The target is a DUF2249 domain-containing protein from Pseudomonadota, possibly one domain of a longer chain. The site spans a helical face and the neighbouring loop and strand.

Target sequence: MNNSHPHILLDVRGLEAPEPLERVLDALAVLPLGQRLCMLIDREPHPLYGILDNNHFQYQVATLPDHRYQILIWHKD

Starting antibody Fv: VH: QVQLVQSGAEVKKPGSSVKVSCKASGYTFTDHSMHWVRQAPGQGLEWMGVILLYIDKTDYNQRFKGRVTITADESTSTAYMELSSLRSEDTAVYYCARRGRVTGALDYWGQGTLVTVSS VL: DIVMTQTPLSLSVTPGQPASISCRSSRSLLFSDGNNYLHWYLQKPGQSPQLLIYKGSNRFIGVPDRFSGSGSGTDFTLKISRVEAEDVGVYYCSQTFILPYTFGQGTKLEIK

Structure prediction before any mutation:
């Protein structure tokens, strides 16, 4: 088990815009350095990526089999 | 210290429009959404709409659709709410309120702007 | 829209005595992050609403510890352990779980 990257799970599936974006931004405001936020969403959140870039976050996007997107987000340093 | 300062009271005739301003200070204006809430005399609180300044998007309570417009001027850190086709039942105190990130709540409110609509 | 129902709508309390206000929502306010998006406000006479309790049970900065919030999901309670004269006003619960944000009807607290 890899203990160097603890994940905080944020499941925003089933929420209508703009609530998924509001919730991820709330979570990022308190995300500790060295931890990852794992967001689970049912539509690709294109507006989020510019915000993440502008606010010094890195992220990885994965498409899952049941029309899910998993986005891992962490502080760029 | 977060502060929201609203424009002064207004007296309006039915059928006209009003535009209320809300000047923010003490925080990064574009990092938060700005909400508008009204309170008719002796009544409760009614959410009117929001501007999401970080993605330039608005959303409105369906009860006001077509009559309310929320805008902002980032250069002056000022939000605006315009209500058109005023009726006597629009007489209320109008508040701007910021949504906090940690709280997830409307954590700081303006002082309120009384709009009186009478013929 | 999420309906917020407060009880009682009016309270008359002797100074130093406790007070309790109930808030019920028409759907759960508990989100997958473990937080309840339910908040309590006090509106003192002639003033704007001020945040007392956020996310069910957290006191906002500067709020005295005689105020406490509890509950989860659909049922929430605000308690004042010992009511003081400065606590007079109207208390509102509010949800920020989904737009449109909604408020309870308010509970007017008076001193006997």
């Amino acid at each position: 088990m890899n203990n160097s990257h603890p994940h905080i799970l944020l499941d925003v599936r089933g929420l209508e815009a703009p609530e998924p974006l509001e919730r991820v931004l709330d979570a990022l405001a308190v995300l500790p350095l060295g931890q990852r936020l794992c967001m689970l969403i049912d539509r690709e959140p294109h507006p989020l990526y510019g915000i993440l870039d502008n606010n010094h976050f890195q992220y990885q996007v994965a498409t899952l089999p049941d029309h899910r997107y998993q986005i891992l987000i962490w502080h760029k340093d | 210290q977060v502060q929201l300062v609203q424009s002064g009271a207004e007296v309006k005739k039915p059928g006209s429009s009003v535009k209320v301003s809300c000047k923010a200070s003490g925080y990064t204006f574009t990092d938060h959404s700005m909400h508008w809430v009204r309170q008719a005399p002796g009544q409760g609180l009614e959410w009117m709409g929001v501007i999401l300044l970080y993605i330039d998007k608005t959303d409105y309570n369906q009860r006001f659709k077509g009559r309310v417009t929320i805008t902002a001027d980032e250069s002056t850190s000022t939000a605006y709410m315009e209500l058109s086709s005023l009726r006597s039942e629009d007489t209320a105190v109008y508040y701007c309120a910021r949504r906090g990130r940690v709280t997830g709540a409307l954590d700081y409110w303006g002082q309120g702007t009384l709009v009186t609509v009478s013929s | 829209d999420i309906v917020m129902t407060q009880t009682p709508l009016s309270l008359s309390v002797t100074p130093g005595q406790p007070a309790s206000i109930s808030c019920r929502s028409s759907r759960s306010l508990l989100f997958s992050d473990g937080n309840n998006y339910l908040h309590w406000y006090l509106q003192k006479p002639g003033q704007s609403p001020q945040l007392l309790i956020y996310k069910g049970s957290n006191r906002f900065i500067g709020v005295p510890d005689r105020f406490s919030g509890s509950g989860s999901g659909t049922d929430f309670t605000l308690k004042i352990s010992r009511v003081e004269a400065e606590d007079v006003g109207v208390y509102y619960c509010s949800q920020t779980f989904i737009l449109p944000y909604t408020f309870g009807q308010g509970t007017k607290l008076e001193i006997k």

Structures and binding outcomes here are all computed, not measured. H: and L: mark the binder's heavy and light chains, each numbered sequentially; unprefixed residues are the target's. Each step is compared with the template, the best design so far.

Q: Does L:Y37D affect how the binder binds the target?

A: It seems to: predicted binding improves. In CDR-L1, L:Tyr37 only grazes Arg23 and Asp26, whereas aspartate forms a salt bridge with Arg23. That charge pairing probably explains the gain, although nearby contacts also rearrange. This becomes the template.

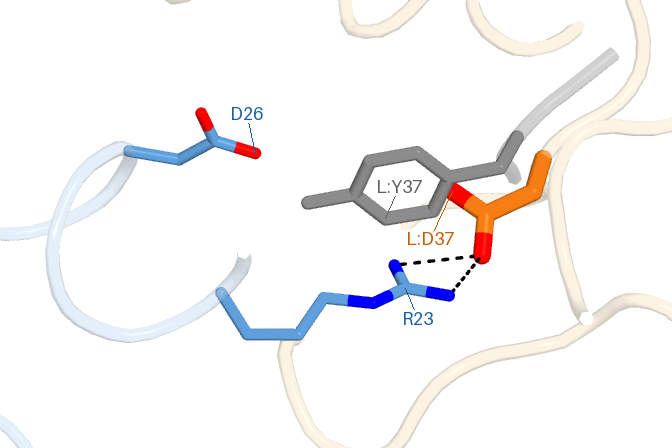
L:Y37D beside Arg23 and Asp26, with the old side chain gray, the new one orange and target residues blue. Here and below, any dashes link polar atoms that lie close in one sampled model; the text counts only contacts that most of the models share.

Q: How do L:L99W and L:Y101F change affinity?

A: They sharply lower predicted affinity, and we keep the template. In CDR-L3, L:Leu99 rests on Pro18 and L:Tyr101 brushes Glu19. The variant cannot be placed reliably, so crowding by tryptophan is only a guess.

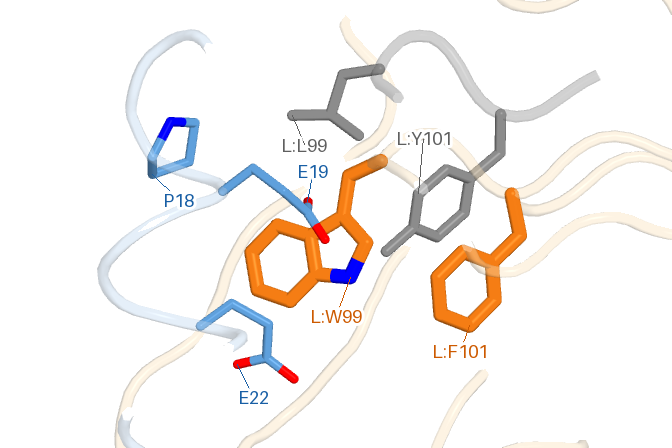
L:L99W and L:Y101F with Pro18, Glu19 and Glu22.

Q: Is the variant with H:D59Y and L:Y101R worse at binding than the template?

A: No, it is predicted to be far better. In CDR-H2, tyrosine lies against Ala17 and Pro18, which H:Asp59 hardly reaches. L:Arg101 turns a glancing contact with Glu19 into a salt bridge. A ring suits the nonpolar patch and a cation suits the acid, so either could contribute. Both are carried forward.

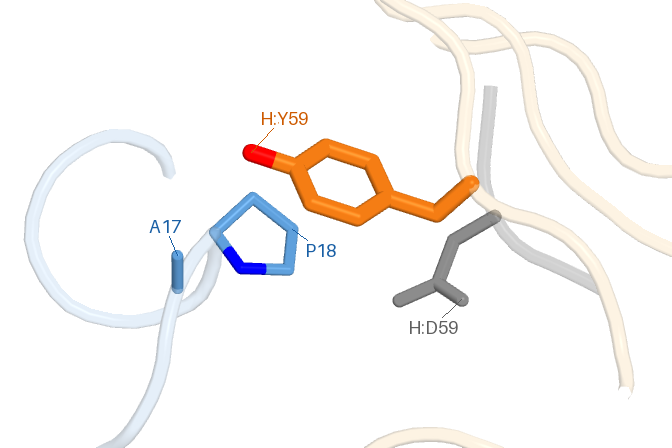
H:D59Y with Ala17 and Pro18.

Q: Does the variant with H:Y54F and L:D37L hold the target more tightly?

A: No, its modelled grip loosens greatly. H:Tyr54, in CDR-H2, contacts Leu21, Leu25 and Ile51 and hydrogen-bonds to Glu22; phenylalanine keeps only the leucine contacts. L:Leu37 cannot form the Arg23 salt bridge. Either loss could matter, and the template stays.

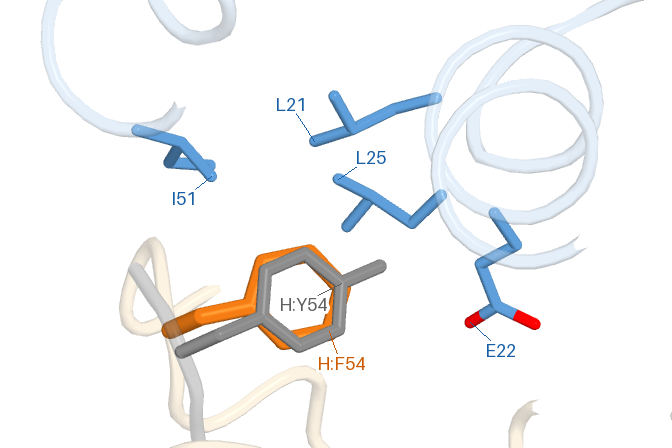
H:Y54F with Leu21, Glu22, Leu25 and Ile51.

Q: Would you expect H:S33V and H:Y54R to destabilise the complex?

A: No, predicted stability stays about the same. In CDR-H1, valine gives up the hydrogen bond from H:Ser33 to Glu22, while H:Arg54 retains only tyrosine's Ile51 contact. The contacts do not explain this tolerance, but neither hydrogen bond appears indispensable. The template is unchanged.

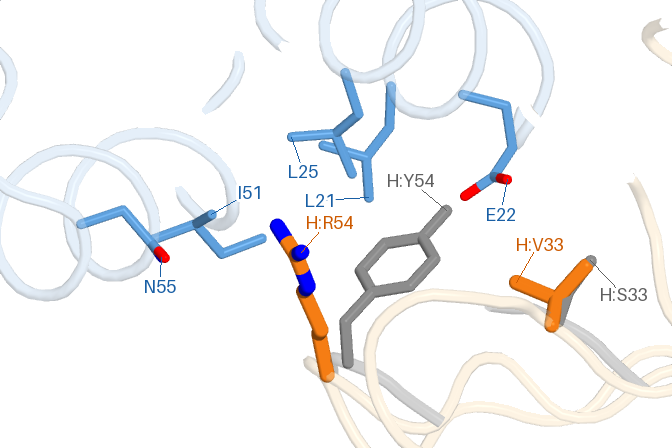
H:Y54R and H:S33V with Leu21, Glu22, Leu25, Ile51 and Asn55.

Q: Do H:R99N and L:L99R weaken or strengthen the association?

A: They weaken it greatly in the prediction, so neither is kept. H:Arg99, in CDR-H3, pairs with Glu22 and Asp26, which neutral asparagine cannot do, and L:Arg99 replaces the nonpolar partner of Pro18 with a charge. Both are plausible causes, but no dependable pose emerges.

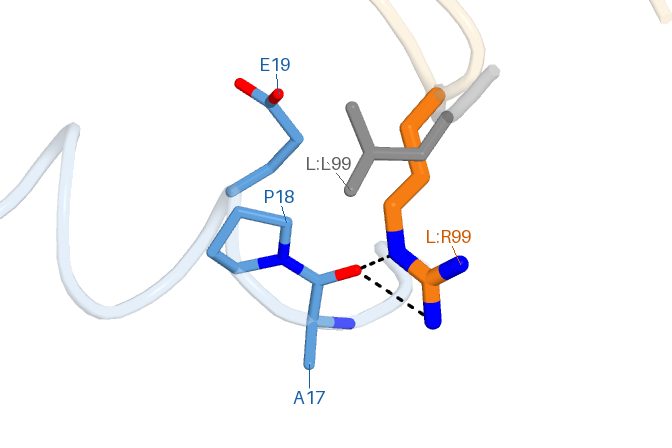
L:L99R with Ala17, Pro18 and Glu19.

Q: Do L:F31Y and L:D37N affect binding?

A: They seem to: predicted binding weakens greatly. L:Phe31, in CDR-L1, sits against Leu10, Val12, Leu15 and Arg23. The binder shifts, putting tyrosine on Leu21 and Leu25, while L:Asn37 merely skims Glu22. The added hydroxyl or the lost salt bridge may unsettle the pose. We keep the template.

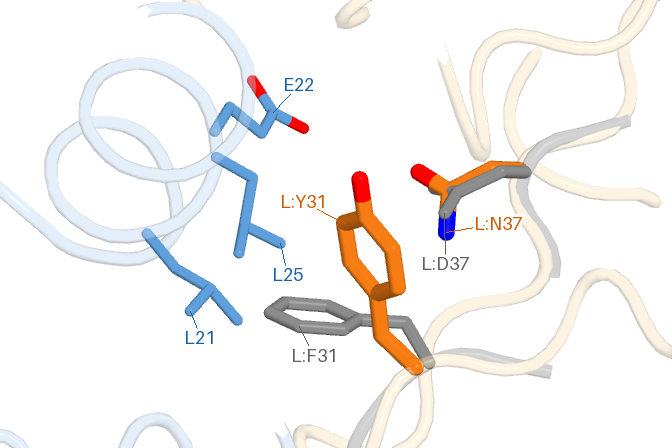
L:F31Y and L:D37N with Leu21, Glu22 and Leu25, the old binder overlaid on the new pose.

Q: How do H:Y54T and L:D37N change affinity?

A: They lower predicted affinity. Small H:Thr54 keeps just Leu25 among tyrosine's partners. L:Asn37 hydrogen-bonds to Arg23, probably a poor replacement for a charge pair, though the two effects cannot be separated. The template stands.

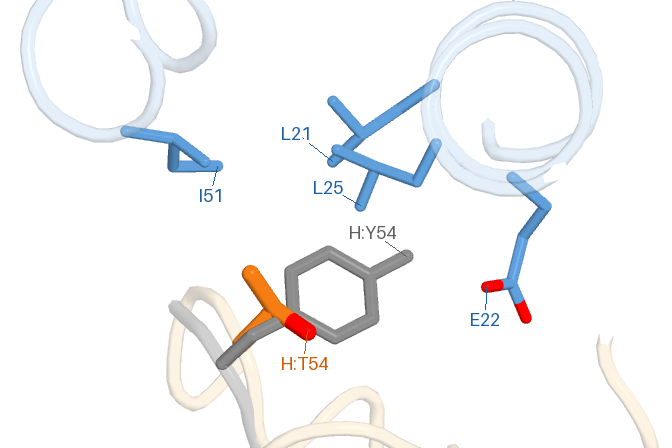
H:Y54T with Leu21, Glu22, Leu25 and Ile51.

Q: Is the variant with H:S33Y and H:L52I worse at binding?

A: Yes, far worse by prediction, and it is dropped. H:Tyr33 presses against Glu22 where serine made a hydrogen bond. In CDR-H2, isoleucine preserves leucine's contact with Pro18. H:Tyr54 loses Leu21 and its Glu22 hydrogen bond, suggesting that added bulk or altered branching disturbs the neighbours.

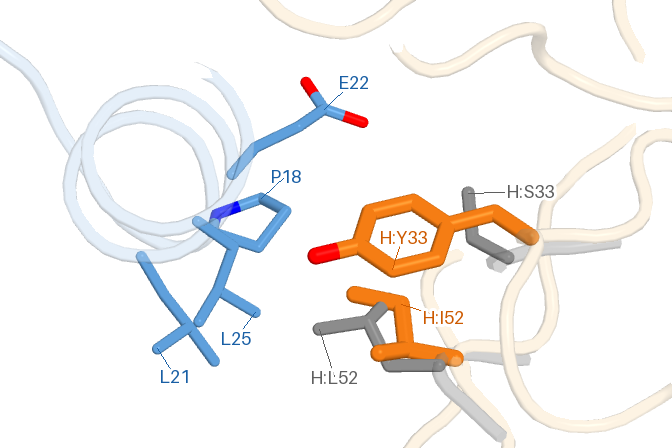
H:S33Y and H:L52I with Pro18, Leu21, Glu22 and Leu25.

Q: Does the variant with H:S33D and L:L99P hold on more tightly?

A: No, its predicted grip is much looser. H:Asp33 sets a negative charge beside Glu22 in place of a hydrogen bond. L:Pro99 contacts Glu19 rather than Pro18, and the L:Arg101 salt bridge to Glu19 disappears. Repulsion and a reshaped loop may both hurt. Neither substitution is kept.

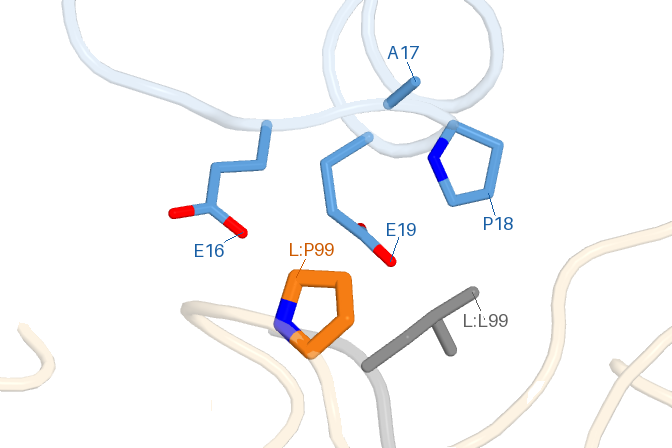
L:L99P with Glu16, Ala17, Pro18 and Glu19.

Q: Would you expect H:Y54E and L:R101K to destabilise the complex?

A: No, computed stability is comparable. Lysine preserves the Glu19 salt bridge. H:Glu54 loses Leu21 and trades the Glu22 hydrogen bond for a like-charge encounter, yet still lies against Leu25 and Ile51, which may compensate. The template remains.

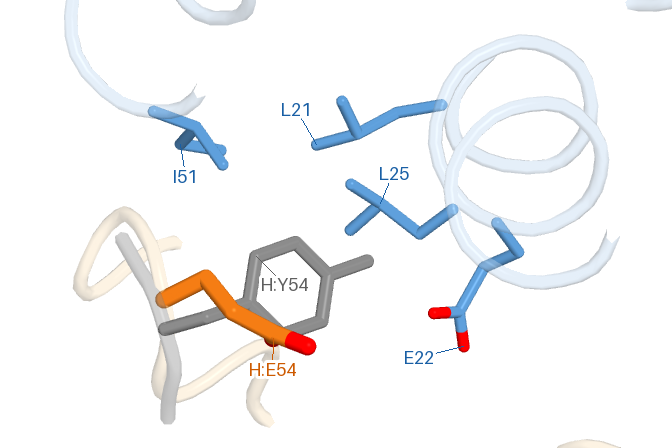
H:Y54E with Leu21, Glu22, Leu25 and Ile51.

Q: Do L:S32P and L:D37R weaken or strengthen the association?

A: They are predicted to weaken it. In CDR-L1, proline cannot supply the hydrogen bond from L:Ser32 to the Asp11 backbone, and arginine would repel Arg23. Perhaps for these reasons the binder docks differently, with L:Pro32 on Leu21, Pro47 and Ile51 and L:Arg37 paired with Glu22. We keep the template.

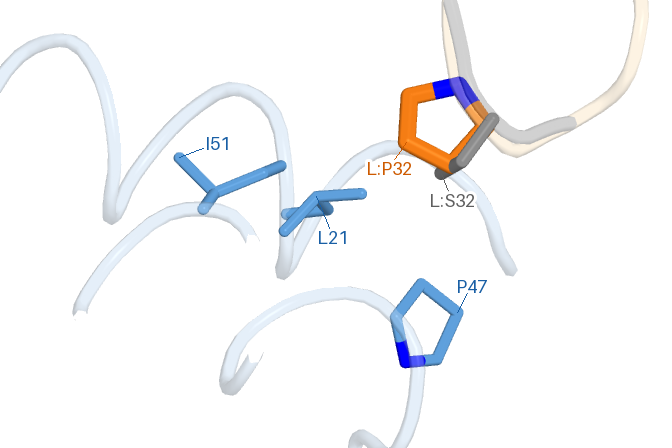
L:S32P with Leu21, Pro47 and Ile51, the old binder overlaid on the new pose.

Q: Do L:F31W and L:F97S affect binding?

A: They seem to: predicted binding improves. Tryptophan keeps Leu10, Leu15 and Arg23, loses Val12, and adds a hydrogen bond to the Asp11 backbone, something phenylalanine's ring cannot offer. In CDR-L3, serine gives up the L:Phe97 contact with Leu15 and only brushes Glu19 and Arg23. The new bond may help, but the credit belongs to the pair, and both enter the template.

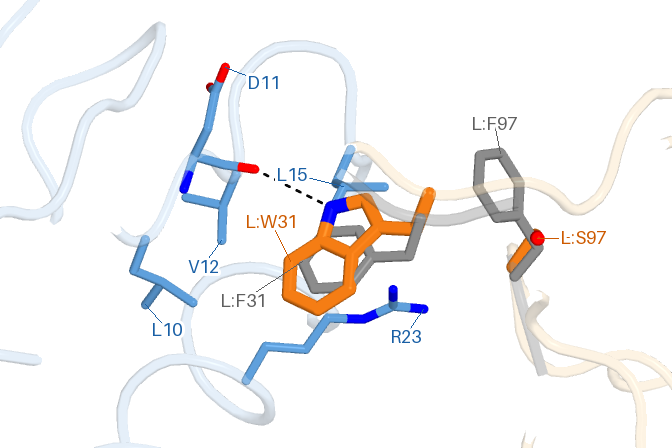
L:F31W and L:F97S with Leu10, Asp11, Val12, Leu15 and Arg23.

Q: How does H:L52K change affinity?

A: It sharply lowers predicted affinity, this time through a single substitution. H:Leu52 packs against Pro18, and with lysine no convincing pose is found. This spot probably accommodates a charge poorly, even with acids nearby. Leucine stays.

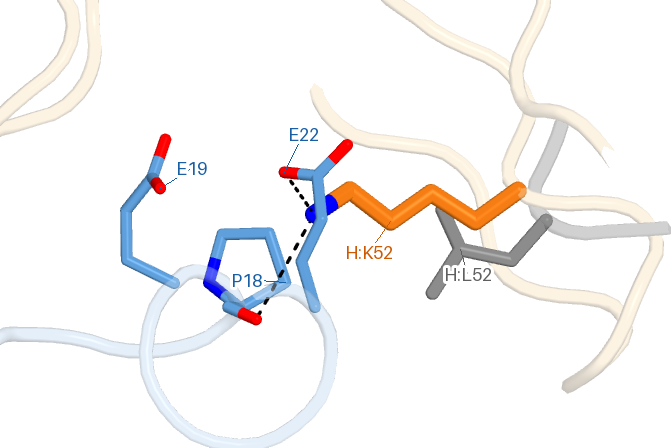
H:L52K with Pro18, Glu19 and Glu22.

Q: Is the variant with H:Y59D and L:W31F worse at binding?

A: Yes, it is predicted to be worse. H:Asp59 makes no lasting contact where tyrosine covers Pro18, and L:Phe31 regains Val12 but loses the Asp11 hydrogen bond. These reversions support the value of the two rings without telling us which matters more. The template holds.

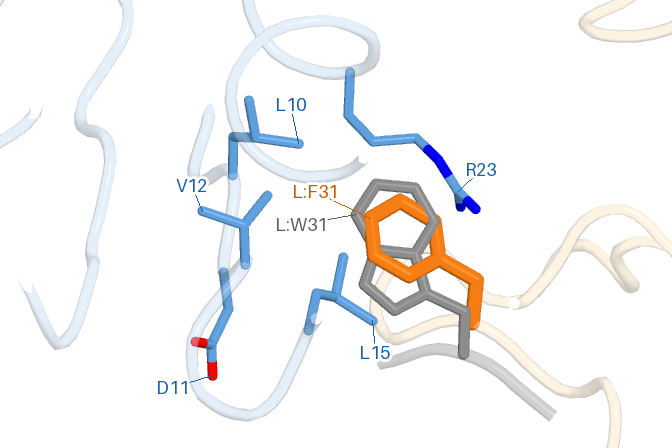
L:W31F with Leu10, Asp11, Val12, Leu15 and Arg23.

Q: Does the variant with H:R101K and L:D37S hold on more tightly?

A: No, its computed grip is far weaker, with no trustworthy pose. H:Arg101, in CDR-H3, bridges Glu22 and Asp26, hydrogen-bonds to the Glu22 backbone and lies against Leu25. Lysine may not reproduce that network, and serine lacks the charge to pair with Arg23. Neither is kept.

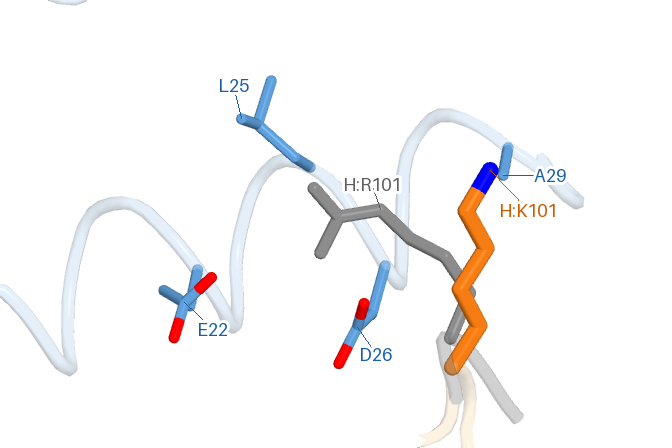
H:R101K with Glu22, Leu25, Asp26 and Ala29.

The best design overall carries H:D59Y, L:F31W, L:Y37D, L:F97S and L:Y101R. It is predicted to bind far better than the start, with a confidently modelled interface.

Final sequence: VH: QVQLVQSGAEVKKPGSSVKVSCKASGYTFTDHSMHWVRQAPGQGLEWMGVILLYIDKTYYNQRFKGRVTITADESTSTAYMELSSLRSEDTAVYYCARRGRVTGALDYWGQGTLVTVSS VL: DIVMTQTPLSLSVTPGQPASISCRSSRSLLWSDGNNDLHWYLQKPGQSPQLLIYKGSNRFIGVPDRFSGSGSGTDFTLKISRVEAEDVGVYYCSQTSILPRTFGQGTKLEIK

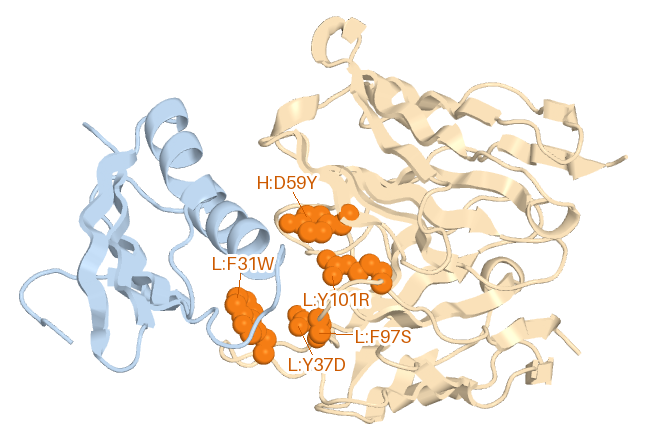
The whole final complex, with the target pale blue, the binder pale orange and side chains that differ from the start as orange spheres.

So what does this target want? The predictions favor matched charges: aspartate at L:37 for Arg23, arginine or perhaps lysine at L:101 for Glu19, and arginines at H:99 and H:101 for Glu22 and Asp26. They also favor nonpolar cover for Pro18 from H:Leu52, H:Tyr59 and L:Leu99, with L:Trp31 over Leu10 and Leu15 and, like L:Ser32, hydrogen-bonding to the Asp11 backbone. H:54 is more permissive, and its tolerated side chains all reach Ile51.

The predictions disfavor lysine at H:52, bulk or negative charge at H:33, and replacing L:Asp37 or L:Leu99. Only the lessons on H:Lys52 and on introducing L:Asp37 rest on single substitutions; the rest are inferred from pairs and contacts.